Interviewer: The target is a bacterial rhodanese domain-containing protein, possibly just one domain of it.

Target sequence: MAIVRLIEADILKTWLDNDEAIVIDVREPVEYEAEHIKGSHPIPLGELSESHLSIAHGKKIVLHCMLGKRGGAACTKLLDNNPKLDIYNLRGGICAWKEAGFPVEK

Starting antibody Fv: VH: QVQLQQPGAELVKPGASVKLSCKASGYTIKYYFMNWVKQRPGQGLEWIGNVRSLIGFTNYNEKFKNKATLTVDTSSSTAYMQLSSLTSDDSAFYYCVRREGFEAYYWGQGTLVTVSA VL: EIVMTQAAPSVPVTPGESVSISCRSSKSLLDGLGYNELNWFLQRPGQSPQLLIYRASNRASGVPDRFSGSGSETAFTLRTSRVEAEDVGVYYCMQTYQDPYTFGSGTKLELK

Backbone model:
């Protein structure tokens, strides 16, 4: 059983500021359209595939949802197929991102 | 309400290519994947792949990776599937399909592609 | 690739009977949220497929309550009670756990 790695919002912010990571938002499109982390890629959990990870071009990959559950399930799904993937779940999802004071856009 | 409009039929010659269209209405196409499904007459269903409006967000069934090319034109709200190097094995109904969450699937009426000399 | 098996290619039924249709997957469809990513579709003659059941056991909107789904991991059953003429068609199971997403070969429900 693969262990899902977690990352905190402040570290993700540092990675994004340094162009060291990409973010995949596994929420539904209506949630993404309402607000999202700038530059994140909306790929709903139900349609997420390992092939979509090629957009990272070697950067760290962080998946997130609203509160962390769907992000964890997304990581589990991907790691069950390929345990070598270098992926993270954002602890507390976009809610934690916002609580840390980091911006979202529409 | 969500609607997916496909032309009813396409007649094409062996060796040619065809580009099938799926015109979407009732939602903003750029945030949703469009799936494509093949059904030979009287036979089962095969998932070909899906695409989202941004180029580079495609996922193909390996079986169709060298046969189908999936694109979306957000400005016209239209998804496309190009089939290349057509043979009689490509004669089938082709459906475009959009899912909404886990609880809903919207299907086009399908385009019957007939490959004939 | 996850293989979906529907062992019965057809099931003849008498109107008003209950019927069950089986589907098996070569791999567990249980996801990290505890849902089985297994759908059931009905394709009536001359029509596009219609979603009946999602996540193994949830009835889609507008689907009569005589349809139900059960099962987990690798073994799934669609049941329809009190079969009606409009239930005639081909029933497909589909997994959406891992790409390529795959369908069973179909089970045709025929009235006698």

Where is the site?

Designer: It spans the target's Ser40 to Ser49 loop and nearby helices, including Pro29, His52 and Lys77. Numbering is sequential along each chain; binder residues carry VH or VL, and all others are the target's. Structures and binding outcomes alike are computed, with no experiment behind them.

Interviewer: Take threonine in place of VH Gly101, serine in place of VL Gly32 and threonine in place of VL Leu33. Binding stays about equal: true or false?

Designer: False; predicted binding is far worse. VL Leu33 originally rests against Lys69, Arg70 and Ala73. Losing that packing or glycine's flexibility may matter, but the variant cannot be placed reliably.

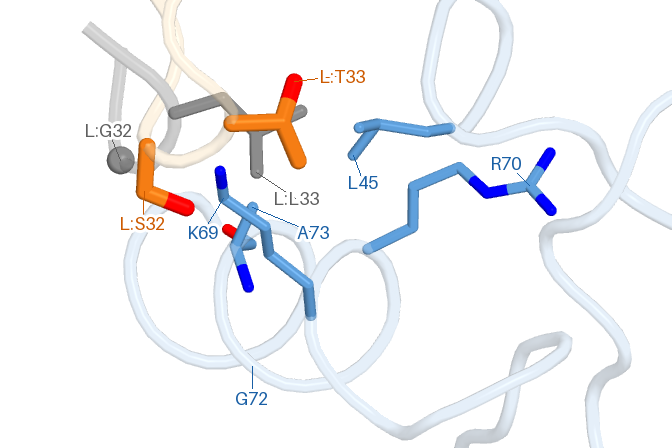
Threonine in place of VL Leu33 and serine in place of VL Gly32 near Lys69 and Ala73, with old side chains gray, new ones orange and target residues blue. The close-ups each come from a single predicted structure, whose polar contacts are dashed; the discussion ignores those that don't recur across predictions.

Interviewer: Is the effect positive, negative or null with lysine, isoleucine and glutamine in place of VH Phe33, Arg52 and Phe57, plus asparagine in place of VL Thr96?

Designer: Strongly negative, in the prediction. No dependable pose emerges. Both phenylalanines cover the patch around Ile43, which polar replacements probably suit poorly.

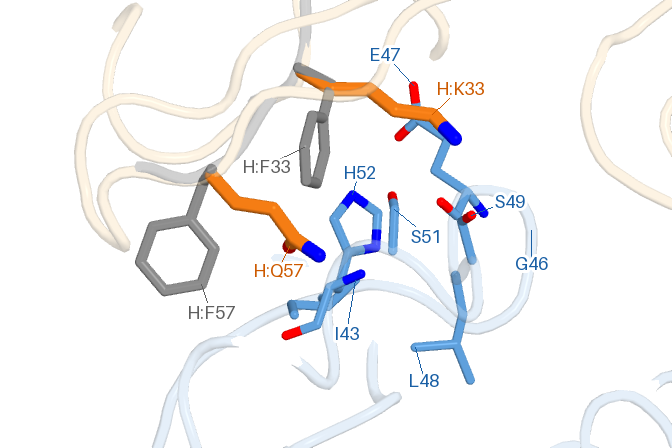
Lysine and glutamine in place of VH Phe33 and Phe57, laid onto the earlier pose near Ile43 and His52.

Interviewer: Does glutamate in place of VL Asp31 help or harm?

Designer: It harms predicted binding. The aspartate has no steady contact, glutamate grazes Ala73, and the VH Gly101 backbone gains a hydrogen bond to Glu28. These contacts don't explain the decline.

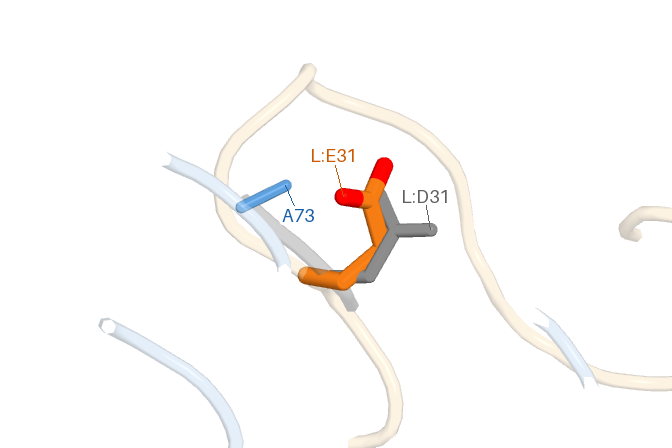
Glutamate in place of VL Asp31, near Ala73.

Interviewer: I only have budget for improvements. Does leucine in place of VL Gln98 qualify?

Designer: It qualifies; predicted binding rises, making this our baseline. Glutamine only brushes Lys77, whereas leucine settles against it, plausibly suiting lysine's hydrocarbon stem. VH Arg99 also gains a salt bridge to Glu47, although hydrogen bonds disappear elsewhere.

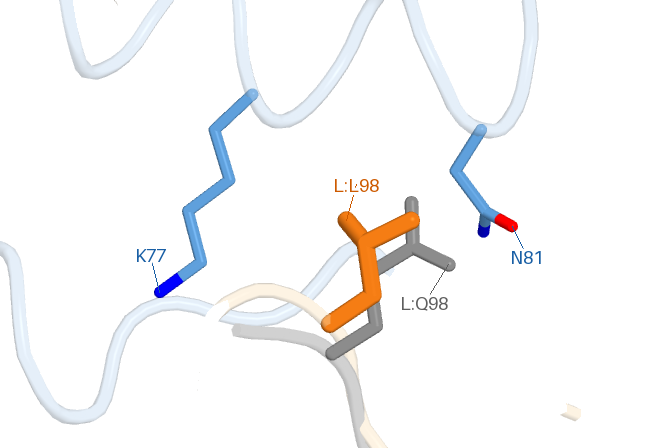
Leucine in place of VL Gln98, near Lys77 and Asn81.

Interviewer: Does methionine in place of VH Arg99 lose affinity?

Designer: Yes, predicted affinity drops. Methionine still touches Glu47 but cannot form arginine's salt bridges to Glu28 and Glu47, suggesting this acidic spot wants positive charge.

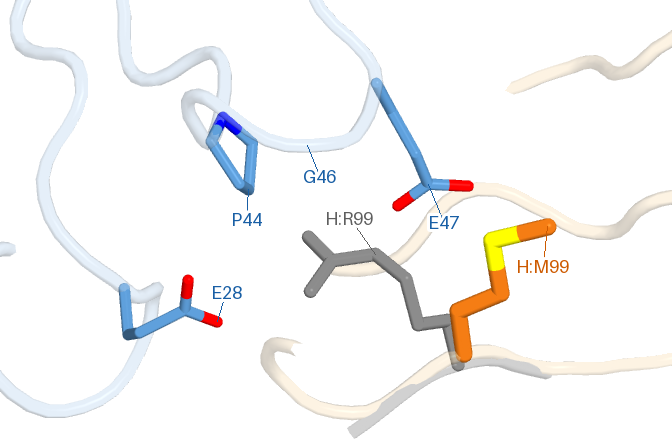
Methionine in place of VH Arg99, near Glu28 and Glu47.

Interviewer: Take glutamine, lysine and isoleucine in place of VH Arg52, Arg99 and Ala104, plus arginine in place of VL Tyr97. This matches the baseline: true or false?

Designer: False; modelled binding is worse. VH Lys99 hydrogen-bonds to the Gly46 backbone but forms neither salt bridge, so charge alone may not suffice. VL Arg97 also loses tyrosine's hold on Lys77 and Asp80, leaving the cause uncertain.

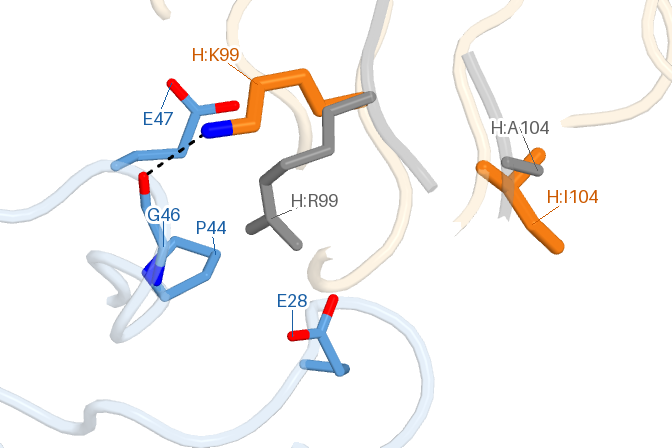
Lysine and isoleucine in place of VH Arg99 and Ala104, with Gly46 and Glu47.

Interviewer: What is the effect of tryptophan, glutamine and leucine in place of VH Tyr32, Asn59 and Arg99?

Designer: Strongly negative for predicted binding, with no trustworthy pose. Leucine cannot form salt bridges, and the other replacements may disturb packing against Pro29 and hydrogen bonds to Ser49 and Ser51.

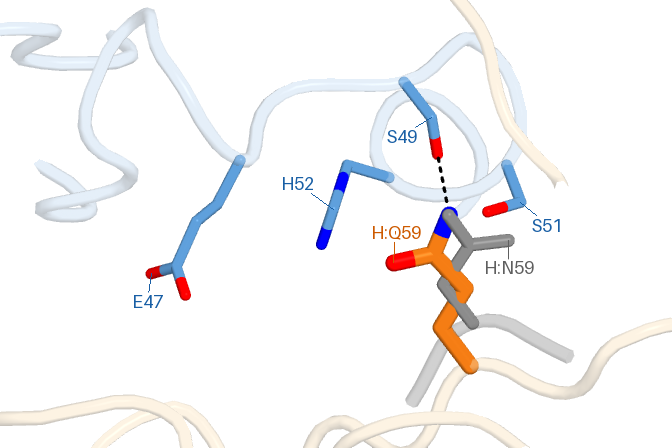
Glutamine in place of VH Asn59, near Ser49 and Ser51.

Interviewer: Help or harm: glutamine and tyrosine in place of VH Arg52 and Leu54, with glutamate and aspartate in place of VL Asp31 and Leu33?

Designer: They help predicted binding and join the baseline. VH Gln52 hydrogen-bonds to the Pro42 backbone, and VH Tyr54 reaches target Tyr32 and Pro42, where leucine had no steady contact. VL Asp33 keeps Ala73, while VL Glu31 forms a salt bridge with Lys77. Acids may suit that basic helix, though this glutamate alone was unfavorable.

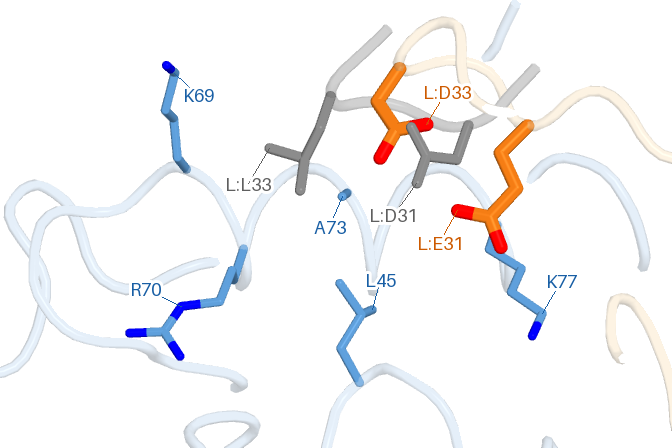
Glutamate and aspartate in place of VL Asp31 and Leu33, near Ala73 and Lys77.

Interviewer: Does phenylalanine in place of VH Ile29 earn my budget?

Designer: No; predicted binding is about flat, so the baseline stays. Neither side chain steadily touches the target, and contacts elsewhere are both gained and lost.

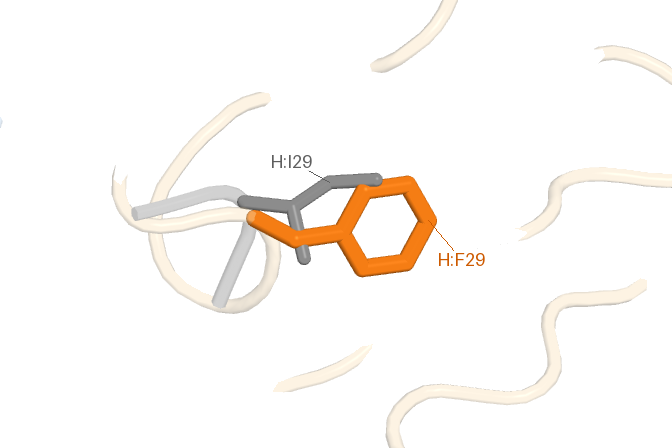
Phenylalanine in place of VH Ile29, with no target residue close enough to draw.

Interviewer: Is affinity lost with histidines in place of VH Phe57 and Glu100, plus glutamine and leucine in place of VL Glu31 and Asp99?

Designer: Yes, predicted affinity falls sharply. VH His57 hydrogen-bonds to His52 but gives up packing against Ser51 and target Ile55. The VL replacements lose the Lys77 salt bridge and Ser49 hydrogen bond. Any of these could contribute.

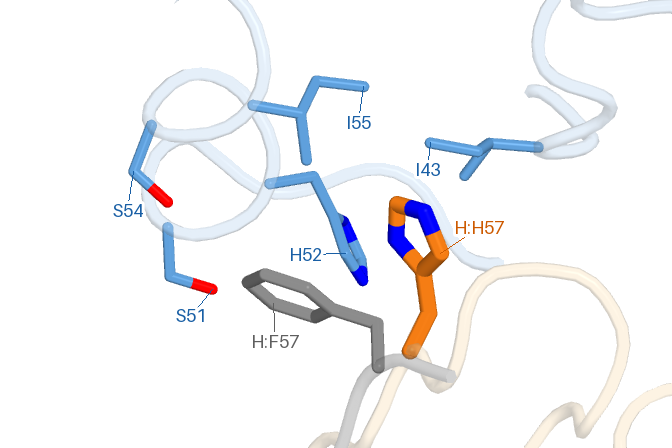
Histidine in place of VH Phe57, near target Ser51, His52 and Ile55.

Interviewer: Take tryptophan and tyrosine in place of VH Tyr31 and Ile55, plus tyrosine in place of VL Arg55. Binding holds level: true or false?

Designer: False; it is predicted to weaken. VH Trp31 and Tyr55 both reach Pro42, while VH Tyr54 loses its packing there, perhaps through crowding. VL Tyr55 makes no steady contact.

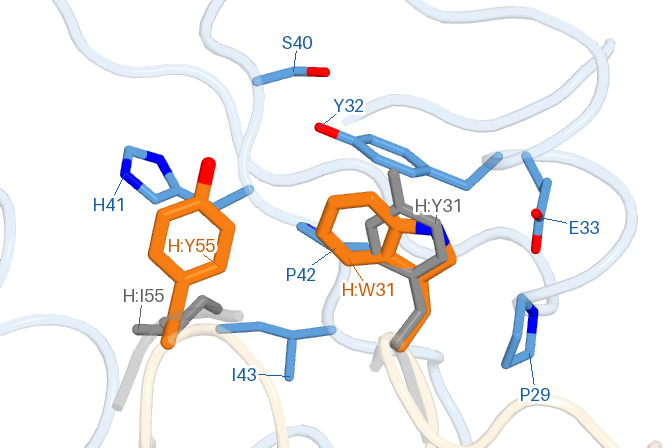
Tryptophan and tyrosine in place of VH Tyr31 and Ile55, near Pro29 and Pro42.

Interviewer: Positive, negative or null: tyrosine in place of VH Glu100, with tryptophans in place of VL Glu31 and Gly32?

Designer: Negative, as modelled. The tryptophans spread over the helix around Ala73, but the Lys77 salt bridge and VL Asp33's packing disappear. Added bulk apparently doesn't compensate.

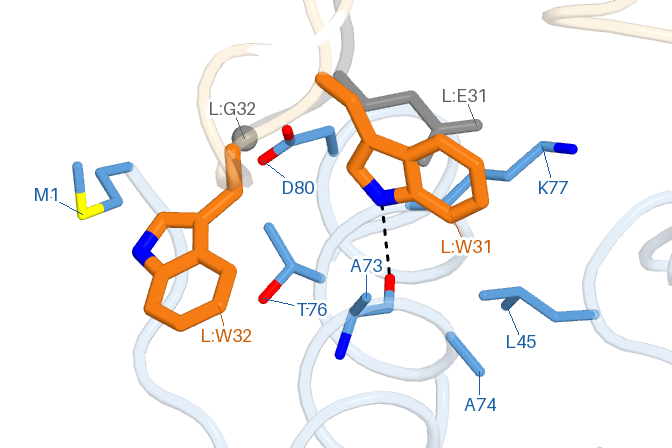
Tryptophans in place of VL Glu31 and Gly32, near Ala73, Thr76 and Lys77.

Interviewer: Tell me plainly, do isoleucine and aspartate in place of VH Tyr31 and Gly56, plus alanine in place of VL Thr96, help or harm?

Designer: They help predicted binding and enter the baseline. VH Ile31 trades target Tyr32 for Pro29 and Pro42, whose nonpolar rings plausibly suit it. VH Asp56 makes no steady contact and VL Ala96 only skims Gly46, but credit cannot be separated. VL Glu31 exchanges its salt bridge for contact with Leu45.

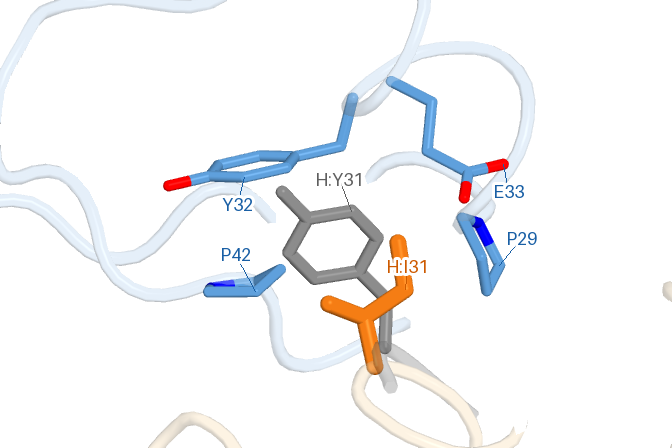
Isoleucine in place of VH Tyr31, near Pro29, Glu33 and Pro42.

Interviewer: Do glutamate, asparagine and valine in place of VH Asn50, Arg99 and Phe102 qualify for my budget?

Designer: No; predicted binding plunges, and the pose is unreliable. Removing arginine while adding an acid near Glu47 probably creates repulsion.

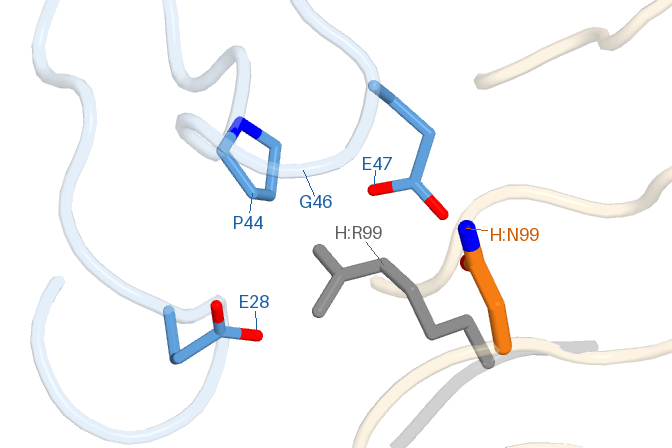
Asparagine in place of VH Arg99, laid onto the earlier pose near Glu28 and Glu47.

Interviewer: Do valine, isoleucine and asparagine in place of VH Ile31, Phe57 and Phe102, plus methionine in place of VL Tyr101, cost affinity?

Designer: Yes, computed affinity declines. VH Val31 keeps the same partners, but VH Ile57 shifts from target Ser51 and Ile55 toward Ile43. VL Met101 lacks tyrosine's hydroxyl, and the hydrogen bond to the Gly46 backbone disappears.

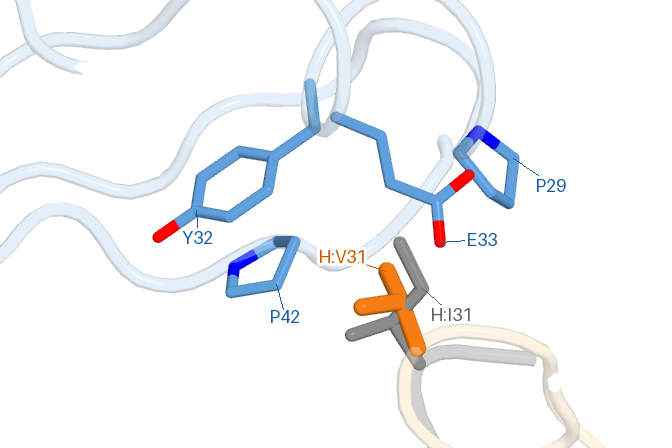
Valine in place of VH Ile31, near Pro29, Glu33 and Pro42.

Interviewer: Take serine in place of VH Tyr32, with leucine, aspartate and leucine in place of VL Glu31, Tyr97 and Tyr101. Binding is about equal: true or false?

Designer: False; predicted binding is worse. VH Ser32 hardly reaches Pro29, VL Asp97 keeps only a backbone hydrogen bond to Lys77, and VL Leu101 loses Gly46. VL Leu31 meets Lys77, seemingly without making up the difference.

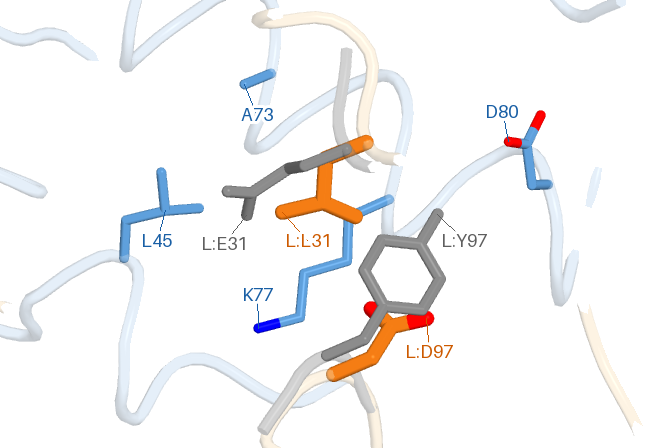
Leucine and aspartate in place of VL Glu31 and Tyr97, near Leu45 and Lys77.

Interviewer: What is the effect of tryptophan and lysine in place of VH Gln52 and Arg99, plus valine and threonine in place of VL Gly32 and Asp99?

Designer: Strongly negative for predicted affinity. Tryptophan and valine add packing, but the hydrogen bonds to Pro42 and Ser49 vanish, and lysine again fails to reproduce arginine's salt bridges.

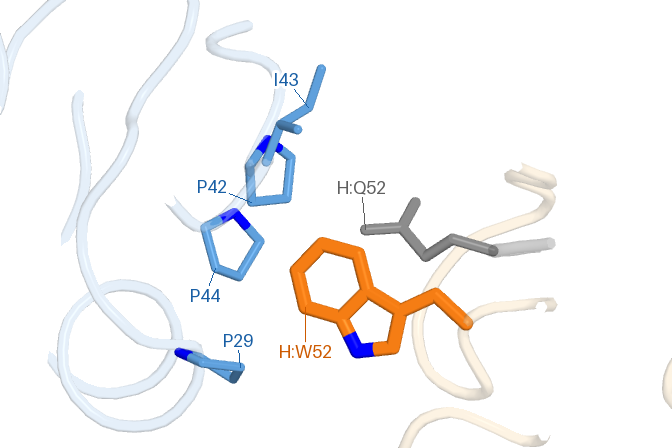
Tryptophan in place of VH Gln52, near Pro29, Pro42 and Pro44.

Interviewer: Which design is best overall?

Designer: The baseline carrying VH Ile31, Gln52, Tyr54 and Asp56 with VL Glu31, Asp33, Ala96 and Leu98. It is predicted to bind far better than the start, with a confidently modelled interface.

Final sequence: VH: QVQLQQPGAELVKPGASVKLSCKASGYTIKIYFMNWVKQRPGQGLEWIGNVQSYIDFTNYNEKFKNKATLTVDTSSSTAYMQLSSLTSDDSAFYYCVRREGFEAYYWGQGTLVTVSA VL: EIVMTQAAPSVPVTPGESVSISCRSSKSLLEGDGYNELNWFLQRPGQSPQLLIYRASNRASGVPDRFSGSGSETAFTLRTSRVEAEDVGVYYCMQAYLDPYTFGSGTKLELK

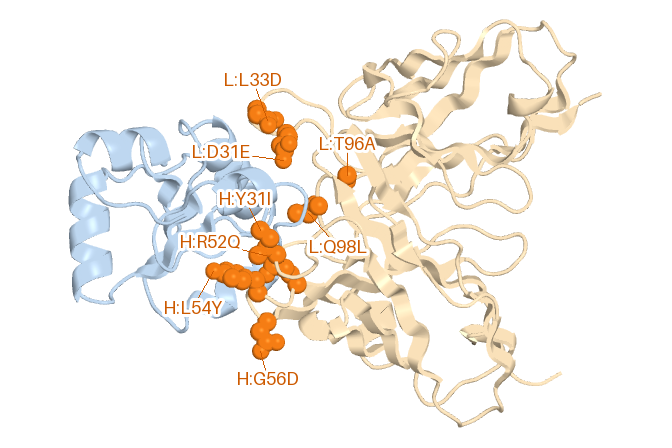
The final complex, with the target pale blue, the binder pale orange and side chains changed from the start as orange spheres.

Interviewer: What does this target want from a binder?

Designer: The predictions favor arginine at VH 99, pairing with Glu28 and Glu47; every variant replacing it fares worse. They also favor leucine at VL 98 against Lys77.

Grouped replacements give less certain support to phenylalanines at VH 33 and 57 around His52, and to VH Ile31, Tyr32 and Tyr54 over Pro29 and Pro42. The same holds for VL Tyr97 against Lys77, and for hydrogen bonds from VH Gln52 to Pro42, VH Asn59 and VL Asp99 to Ser49, and VL Tyr101 to Gly46.

They disfavor making those aromatic positions polar, putting an acid near Glu47, or adding bulky rings at the expense of existing contacts.